The starting design was a 124-residue nanobody modelled against the spore protease YyaC from a Bacillota bacterium. It lay across the target's helices and a neighbouring proline-rich loop, using all three of its complementarity-determining regions (CDRs) and part of its framework.

Target sequence: MSPLLTAPSLSQPNRVHIEDESAAETLALSLHEHLTLVAPPGTPPVIVCVGTDRSTGDSLGPLTGSALQERRLPVPIYGTLEEPVHAANLTETLEIIKADRPGQPILAVDACLGRAENVGFVSVKPGALRPGSGVNKRLPSVGHLHVVGVVNVGGFMEYLVLQNTRLSLVMRMAALITDGIERCLRQLWLPESSYDGGNTESRRRREKLALPVRN

Starting nanobody: EVQLVESGGGVVQPGGSLRLSCAASGFKISRYPMYWYRQAAGIERELIAFILREGFTAYVDSVKGRFTISRDNSENTMYLQMNSLRAEDTGLYYCAAAFLRLFEDRPVPTEQYWGQGTLVTVSS

Folding the sequences together gives this model.
Amino acid sequence: MSPLLTAPSLSQPNRVHIEDESAAETLALSLHEHLTLVAPPGTPPVIVCVGTDRSTGDSLGPLTGSALQERRLPVPIYGTLEEPVHAANLTETLEIIKADRPGQPILAVDACLGRAENVGFVSVKPGALRPGSGVNKRLPSVGHLHVVGVVNVGGFMEYLVLQNTRLSLVMRMAALITDGIERCLRQLWLPESSYDGGNTESRRRREKLALPVRN
Amino acid sequence: EVQLVESGGGVVQPGGSLRLSCAASGFKISRYPMYWYRQAAGIERELIAFILREGFTAYVDSVKGRFTISRDNSENTMYLQMNSLRAEDTGLYYCAAAFLRLFEDRPVPTEQYWGQGTLVTVSS
């Protein structure tokens, strides 16, 4: 039994709107909380972005994955526009991750449909994602925590709703999720390489810093 | 060498207060997230609170509003101010730090550092 599955309620909002002034900072804090609840402190995640660019609503995952890849984050990223993670390959992808990276939490990213008042919100949730592609409800569960963006109203005719989802909303959500994840992961990384300037000796010391062994 | 040393634990009556300290050496606490955990007898260690590099803090619900995490960068020390203590707050309190290291631009497993713990007893 993992004690992290019985974790207390979070002290921060579990969701943010794309219009919120500090949305990326709030999302990053929530991501850090959830990661710390599912793994020892500082454990980097594997990121799995679910979806395809076959419809604007389903493209949130791959747009996020491609944007994260461009940030050159030091974590594995699966699911991009060029190499999407979707129904046909999800099970295989999860098996590869489990074999290659045992003990690393999986952070899943996907779009969902929801109530009208929730459109534009991004939520961080504990536990596995059941991907909401709109047409295939039997996909395997993904991850140990997940981020979902509500891209449109759910209910009837969800396949058509995903096709009619505004691209601008999805792209703003992808940008928000990308920025939140990057901010969260920068907590795990030595902070001065980005901000201290290009001192070669200082950079070499940071890259070779060996953490002392605990007793 | 990275070391974390907790202090400030003790016996206190319900409703009382304590301030725990976590003195760090071997790194600057201002540059990394820092964590407080606690462990009651027979229970696995649980997260209580953390403070991020930028100073943002988060708390689990059971301590929210009663506990405040802070740090003094000049003393390289993190604190946990515990107010309105309850019997269920009894346990060993640990501070922790964790680092992601890159080897040839690839991440390696994070190394976690823990103190030895300081005991807090809230007597009924």
């Amino acid at each position: 039994m993992s004690p992290l599955l019985t974790a207390p309620s979070l002290s921060q909002p579990n969701r943010v709107h794309i219009e919120d002034e500090s949305a990326a900072e709030t999302l990053a804090l929530s991501l850090h909380e959830h990661l710390t609840l599912v793994a020892p402190p500082g454990t980097p995640p594997v990121i799995v972005c679910v979806g395809t660019d076959r419809s604007t609503g389903d493209s949130l995952g791959p747009l996020t994955g491609s944007a994260l890849q461009e940030r050159r984050l030091p974590v594995p990223i699966y699911g991009t526009l060029e190499e999407p993670v979707h129904a046909a390959n999800l099970t295989e992808t999860l098996e590869i991750i489990k074999a290659d990276r045992p003990g690393q939490p999986i952070l899943a990213v996907d779009a969902c449909l929801g109530r009208a008042e929730n459109v534009g919100f991004v939520s961080v949730k504990p536990g596995a994602l059941r991907p909401g592609s709109g047409v295939n409800k039997r996909l395997p569960s993904v991850g140990h925590l997940h981020v979902v963006g509500v891209v449109n109203v759910g209910g009837f005719m969800e396949y058509l709703v995903l096709q009619n989802t505004r691209l601008s909303l999805v792209m703003r959500m992808a940008a928000l999720i990308t920025d939140g994840i990057e901010r969260c992961l920068r907590q795990l990384w030595l902070p001065e390489s980005s901000y201290d300037g290009g001192n070669t000796e200082s950079r070499r010391r940071r890259e070779k810093l060996a953490l002392p062994v605990r007793n | 060498e990275v070391q974390l040393v907790e202090s400030g634990g003790g016996v206190v009556q319900p409703g009382g207060s304590l301030r725990l300290s976590c003195a760090a050496s071997g790194f600057k606490i201002s540059r990394y997230p820092m964590y407080w955990y606690r462990q009651a007898a027979g229970i696995e260690r649980e997260l209580i609170a953390f403070i991020l590099r930028e100073g943002f803090t988060a708390y689990v619900d059971s301590v929210k509003g009663r506990f405040t995490i802070s740090r003094d960068n000049s003393e390289n020390t993190m604190y946990l101010q515990m107010n309105s203590l309850r019997a269920e707050d009894t346990g060993l309190y640990y501070c922790a730090a964790a680092f992601l290291r890159l080897f040839e631009d690839r991440p390696v497993p994070t190394e976690q550092y823990w103190g030895q713990g300081t005991l807090v007893t809230v007597s009924s």

Residues are numbered sequentially along each chain, not by an antibody scheme. CDR1 and CDR2 covered the target helix around His32 and reached a second helix at Gln187. Framework and CDR3 residues surrounded the target's Pro41, and CDR3 extended toward its Trp189. All structures and binding outcomes described here were computed, and none is an experimental observation.

The first variant changed leucine 52 to phenylalanine and phenylalanine 56 to tyrosine, both in CDR2. Leu52 had rested against the target's Leu29, His32 and Gln187, and Phe56 against its Glu25. Predicted affinity fell sharply, and no reliable binding arrangement emerged. A ring at position 52 may have been too bulky for the space between the helices, although either change could have been responsible.

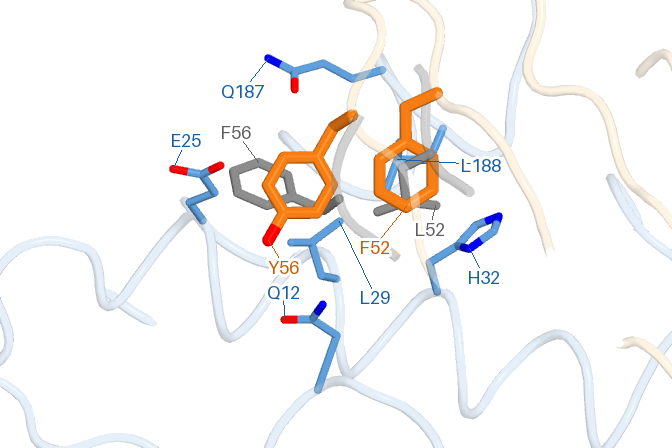
Leucine 52 to phenylalanine and phenylalanine 56 to tyrosine near target Glu25, Leu29, His32 and Gln187, with old side chains gray, new ones orange and target residues blue. These views use one predicted model apiece and draw its polar contacts as dashes; the discussion ignores those that don't recur across predictions.

Phenylalanine 50 to serine in CDR2 was paired with leucine 100 to arginine in CDR3. Phe50 had covered target Leu29, His32 and Glu33, while Leu100 had met Pro44, Leu188 and Trp189, forming a backbone hydrogen bond with Leu188. The variant was predicted to bind far worse than the start and could not be placed with confidence. Both changes put polar groups where nonpolar ones had packed, a plausible cause.

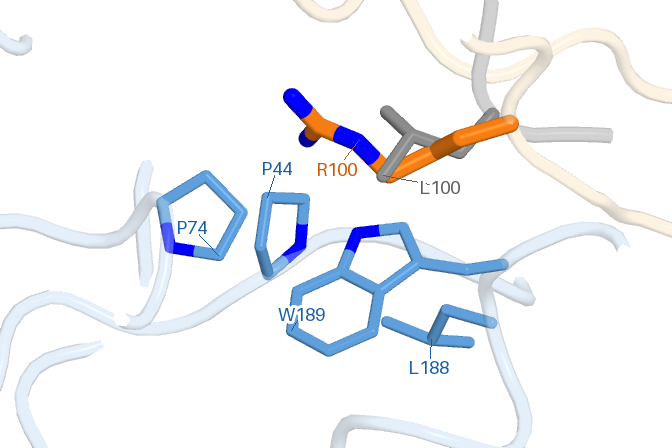
Leucine 100 to arginine, with target Pro44, Pro74, Leu188 and Trp189.

Next came leucine 52 to valine, between the two target helices, and glutamate 111 to tyrosine, at a CDR3 position that only grazed target Leu211. Predicted affinity stayed about level, and the start remained the current lead. In a shifted pose, Val52 reached only target Gln187, Tyr111 had no steady partner, and binder Glu54 lost its hydrogen bond to Gln187. A smaller aliphatic residue therefore seemed tolerable at position 52.

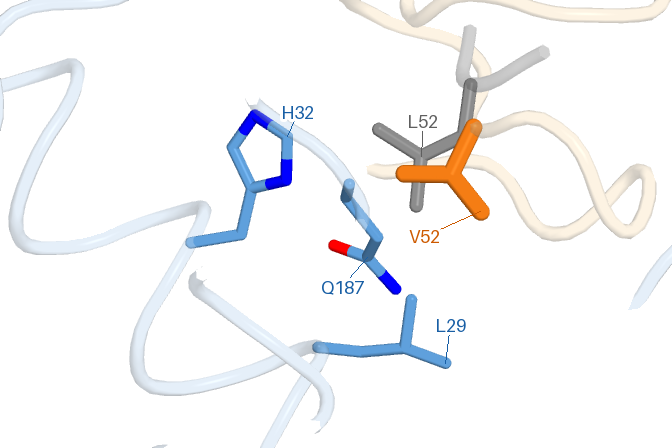
Leucine 52 to valine beside target Leu29, His32 and Gln187.

Another variant combined tyrosine 35 to methionine in CDR1 with phenylalanine 56 to serine, next to target Glu25. Tyr35 had hydrogen-bonded to target His32 and also touched Thr36 and Pro41. This pair underperformed badly in silico, yielding no dependable pose. Methionine has neither the ring nor the hydroxyl with which tyrosine spanned helix and loop, though the loss of the ring at 56 may also have counted.

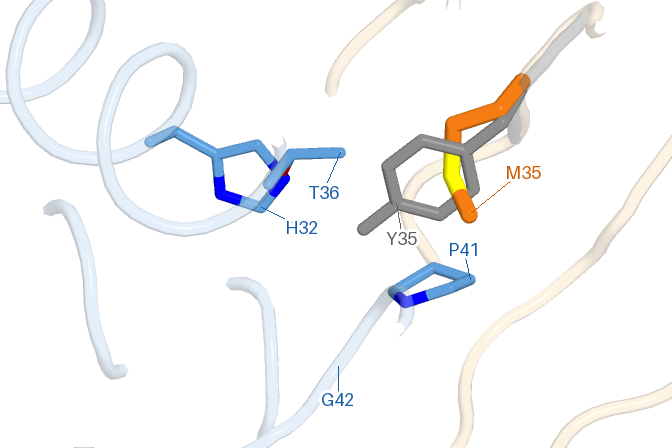
Tyrosine 35 to methionine, overlaid on the earlier pose near target His32, Thr36 and Pro41.

Phenylalanine 50 to serine was tried again, now with arginine 53 to methionine. While Phe50 lay on the His32 helix, Arg53 of CDR2 had hydrogen-bonded to the backbone of target Arg186, touched Pro191 and bonded to Gln187 through its own backbone. Predicted affinity dropped steeply, and the geometry of the complex became uncertain. Stripping the ring from the helix was a likely cause, perhaps compounded by losing arginine's hydrogen-bond donors.

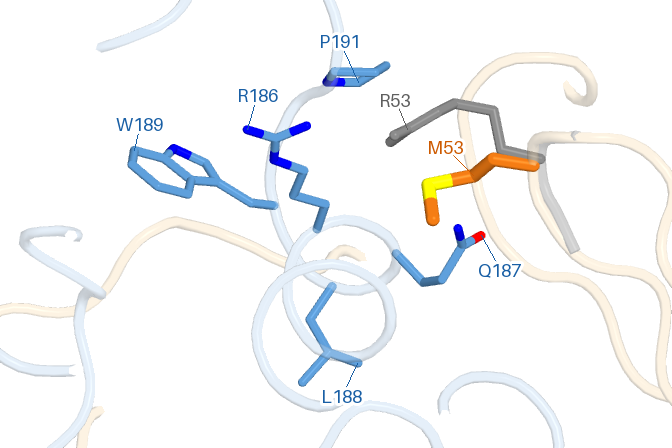
Arginine 53 to methionine, set on the earlier pose beside target Arg186, Gln187 and Pro191.

The following variant carried proline 33 to tyrosine in CDR1 and threonine 110 to leucine in CDR3. Pro33 had nestled against target His32 and Gln187, and Thr110 had hydrogen-bonded to the backbone of target Gly42. The design was predicted to bind much worse, with no convincing placement. Tyrosine may have crowded a close-fitting site, and leucine could not supply threonine's hydroxyl, but the two effects were not separated.

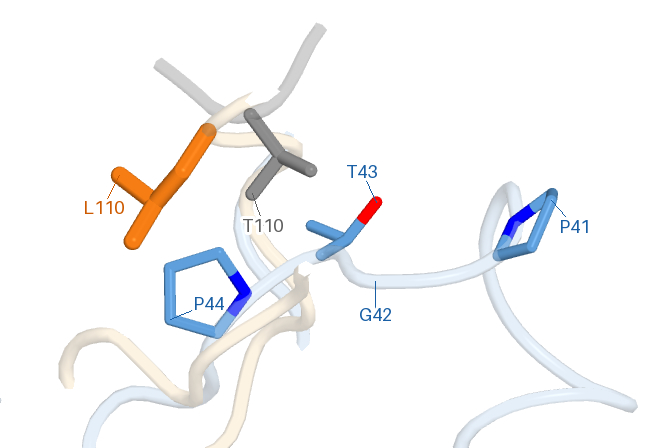
Threonine 110 to leucine, superposed on the earlier pose along target Pro41 to Pro44.

Glutamate 54 to alanine in CDR2 accompanied alanine 98 to threonine in CDR3. Glu54 had formed a hydrogen bond with target Gln187, and Ala98 had lain against target Pro41. A large fall in predicted affinity followed, and no trustworthy complex was obtained. Because the Val52 variant had lost that same hydrogen bond without evident cost, crowding of Pro41 by the branched threonine was a reasonable, though unproven, explanation.

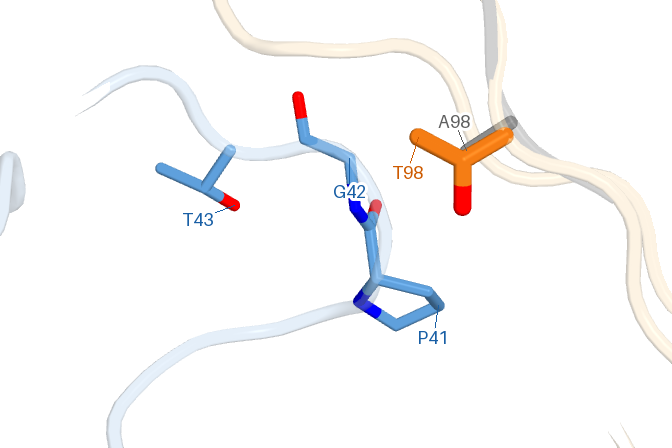
Alanine 98 to threonine, placed on the earlier pose by target Pro41, Gly42 and Thr43.

Phenylalanine 50 to serine then appeared with glutamate 54 to aspartate, altering the ring on the target's His32 helix and the partner of its Gln187. The variant fell far short of the start in silico and had no well-defined pose. All three designs containing Ser50 had now fared alike with different companions, which suggested a need for the large nonpolar side chain without testing it alone.

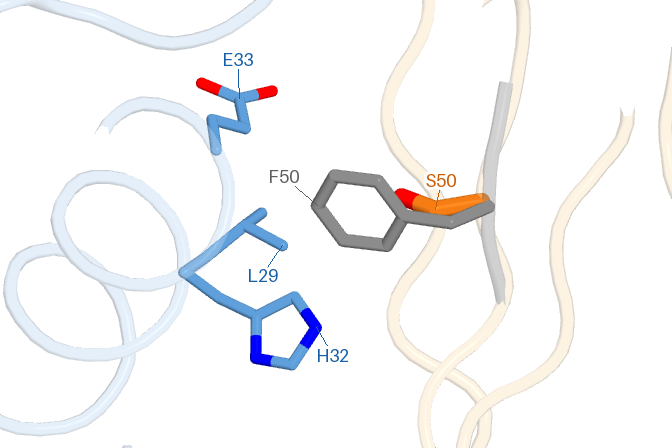
Phenylalanine 50 to serine, overlaid on the earlier pose against target Leu29, His32 and Glu33.

Serine 30 to arginine in CDR1 was combined with phenylalanine 56 to arginine. Ser30 had made no lasting contact, whereas Phe56 had leaned on target Glu25. Predicted affinity rose greatly, and this variant became the current lead, with both changes carried forward. The nanobody shifted, and Arg56 lay along target Glu25 and Leu29 while hydrogen-bonding to the Glu25 backbone. A long, positive side chain probably suited this acidic spot better than a ring. Arg30 found no steady partner, although an indirect contribution could not be excluded.

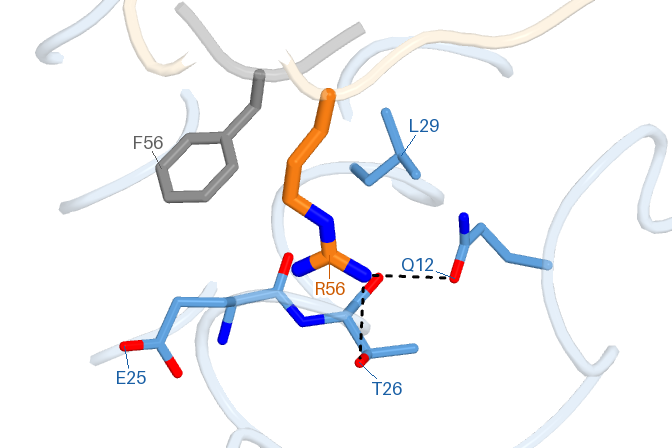
Phenylalanine 56 to arginine near target Glu25, Thr26 and Leu29.

On that background, alanine 58 to valine in CDR2 was joined by glutamate 104 to arginine in CDR3. Ala58 had sat against target Leu29 and Glu33, and Glu104 had no regular contact. The result was predicted to bind far worse than the current lead, and its position on the target was unresolved. Valine's extra methyl groups may have held CDR2 off the helix, though the charge reversal could also have mattered.

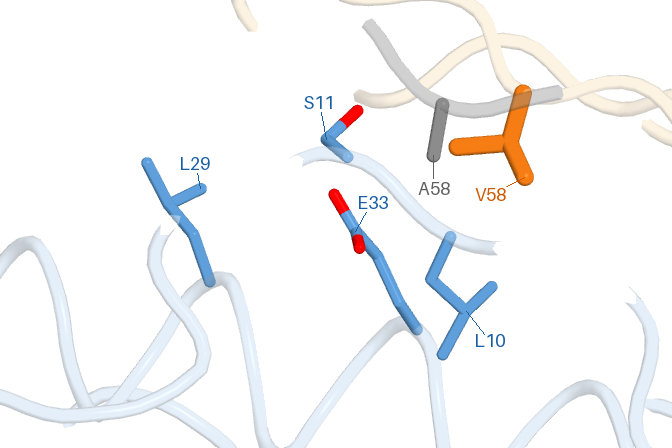
Alanine 58 to valine among target Leu10, Ser11, Leu29 and Glu33.

The next changes were lysine 28 to serine in CDR1 and glutamine 112 to valine in CDR3. Lys28 had lacked a stable partner, and Gln112 in the current lead only brushed target Pro40, Pro41 and Thr43. Predicted binding was essentially unchanged, so neither was kept. Val112 settled on Pro41 as the pose moved, perhaps exchanging one modest contact for another.

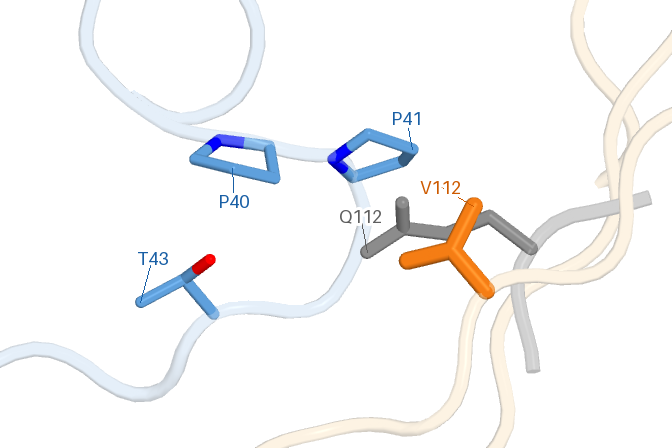
Glutamine 112 to valine beside target Pro40, Pro41 and Thr43.

Lysine 28 to tyrosine, at the same unengaged position, came with phenylalanine 99 to methionine in CDR3, where the ring had touched target Leu190 and Pro212. The variant roughly matched the current lead in silico and did not replace it. After a shift in pose, Tyr28 met target Asp196, Met99 held no steady contact, and binder Leu102 left target Pro74. Gains and losses may have cancelled, or these contacts may have contributed little.

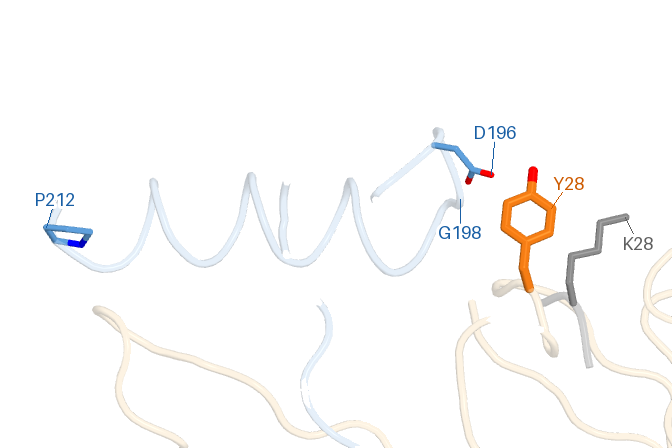
Lysine 28 to tyrosine, with target Asp196, Gly198 and Pro212.

Tyrosine 35 to tryptophan and glutamate 54 to threonine altered the hydrogen-bond partners of target His32 and Gln187, respectively. Tyr35 had also pressed on target Thr36 and Pro41. Predicted affinity fell heavily, leaving no credible pose to inspect. Taken with the methionine variant, this suggested that position 35 needed tyrosine's particular size and hydroxyl, although a second change clouded both comparisons.

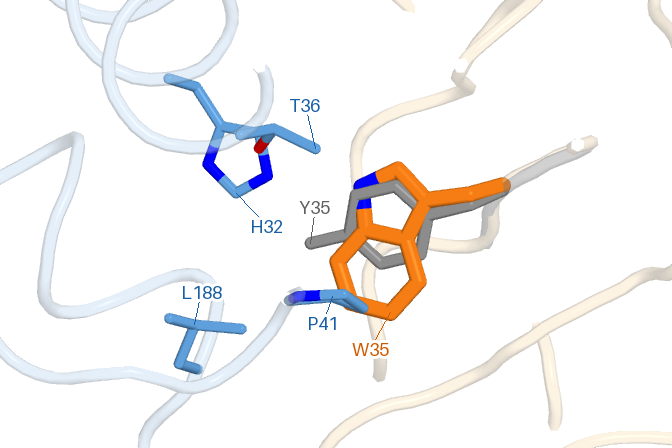
Tyrosine 35 to tryptophan, set on the earlier pose among target His32, Thr36, Pro41 and Leu188.

A further variant changed tyrosine 32 to threonine in CDR1 and arginine 56 to lysine. Tyr32 had rested on target Leu190, and Arg56 on target Glu25 and Leu29. It was predicted to bind about as well as the current lead, which was retained. Thr32 scarcely reached Leu190, while Lys56 formed a salt bridge with Glu25. Binder Arg31 gained contact with target Pro191 and binder Asp61 a hydrogen bond to target Ser9, but binder Glu54 came close to the like-charged Glu25. Either long, positive side chain appeared to serve at position 56.

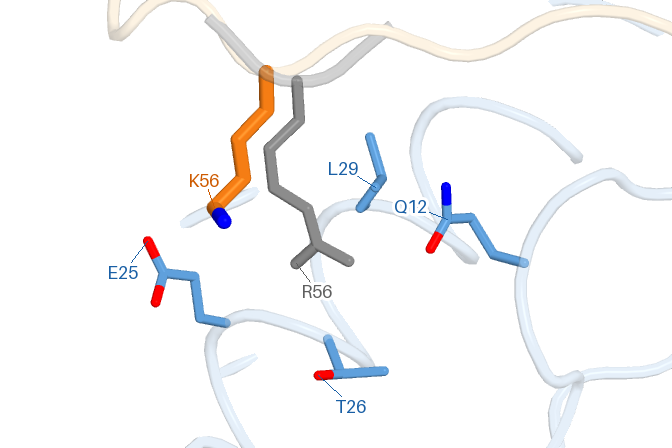
Arginine 56 to lysine near target Glu25, Thr26 and Leu29.

Within CDR3, leucine 100 to serine was paired with leucine 102 to tryptophan. Leu100 had contacted target Pro44, Leu188 and Trp189, and Leu102 had touched target Pro74. Predicted affinity hardly moved, and the changes were set aside. In the adjusted pose, Ser100 kept the backbone hydrogen bond to Leu188, Trp102 covered Pro74 and Trp189, and binder Arg56 gained a salt bridge to target Glu25. The large indole may have made up for the packing surrendered at position 100.

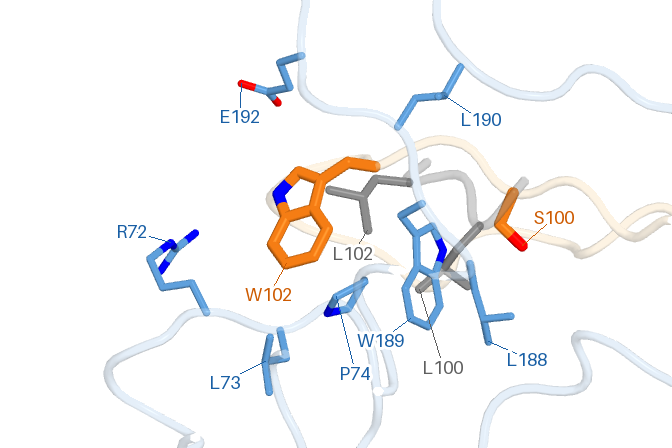
Leucine 100 to serine and leucine 102 to tryptophan, with target Pro74, Leu188 and Trp189.

Proline 109 to glycine and glutamate 111 to isoleucine affected two CDR3 residues without persistent target contacts. This variant outperformed the current lead in silico and took its place, carrying both changes forward. Neither new residue engaged the target steadily. The pose shifted, binder Leu100 lost its contact with target Pro44 and its backbone bond to Leu188, and binder Leu102 left target Pro74. The contacts did not explain the gain, though altered loop flexibility or the removal of a negative charge might have played a part.

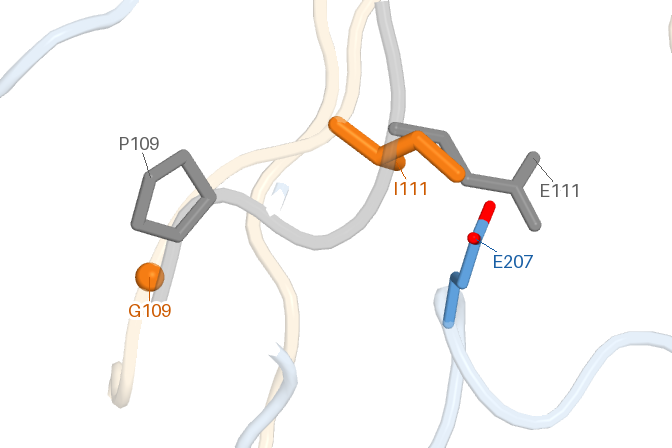
Proline 109 to glycine and glutamate 111 to isoleucine, with target Glu207 and the earlier binder overlaid on the new pose.

Arginine 56 to tryptophan was then tested with threonine 110 to histidine. Arg56 had bonded to the target's Glu25 backbone and touched its Leu29, while Thr110 had rested on its Gly42. Predicted binding was much worse, and the current lead stood. In a displaced pose, Trp56 retained only Leu29 and His110 met target Pro44. Binder Arg53, Leu102 and Gln112 lost their packing against target Gln187, Tyr195 and Pro40, respectively. The result fitted a preference for positive charge at 56, although histidine may have shared the blame.

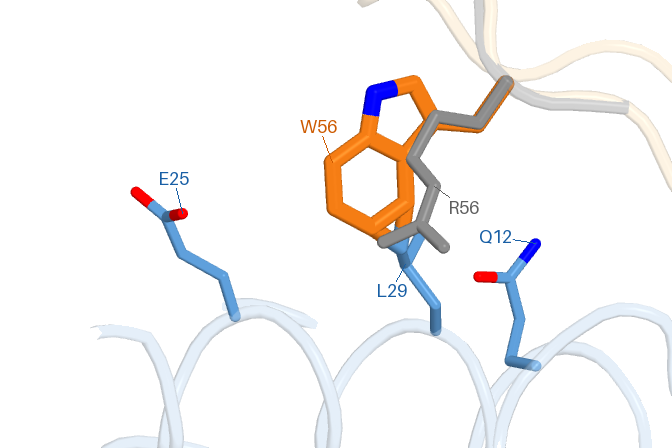
Arginine 56 to tryptophan near target Glu25 and Leu29, with the earlier binder overlaid on the new pose.

The best design overall contained serine 30 to arginine, phenylalanine 56 to arginine, proline 109 to glycine and glutamate 111 to isoleucine. It was predicted to bind far better than the start, and its interface was modelled with confidence.

Final nanobody: EVQLVESGGGVVQPGGSLRLSCAASGFKIRRYPMYWYRQAAGIERELIAFILREGRTAYVDSVKGRFTISRDNSENTMYLQMNSLRAEDTGLYYCAAAFLRLFEDRPVGTIQYWGQGTLVTVSS

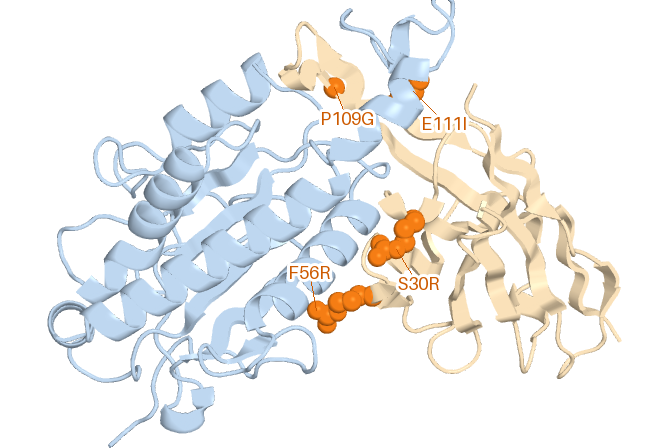
The whole final complex, with the target pale blue, the binder pale orange and side chains that differ from the start as orange spheres.

The predictions favored a binder that held the target's His32 helix, Gln187 and Pro41 loop together. On the nanobody, that meant an aromatic Phe50 against the helix, Tyr35 bonding to His32 while reaching the loop, and compact residues at Pro33, Ala58 and Ala98. Leucine or valine served at 52, and framework Tyr37, Leu47 and Trp114 supplied further packing, though they were never varied. The largest predicted gain came with a long, positive side chain at 56, facing target Glu25, where arginine and lysine appeared comparable. CDR3 allowed more latitude at 99, 100, 102 and 112, and did best with Gly109 and Ile111 together.

The predictions disfavored variants with serine at 50, a replacement for Tyr35, added bulk at 33, 52, 58 or 98, an aromatic residue or serine at 56, arginine at 100, or a larger residue in place of Thr110. Variants that replaced Arg53 or Glu54, both partners of target Gln187, also fared poorly. Since every variant carried two changes, these preferences remained inferences, best supported at positions 35, 50 and 56, where different pairings pointed the same way.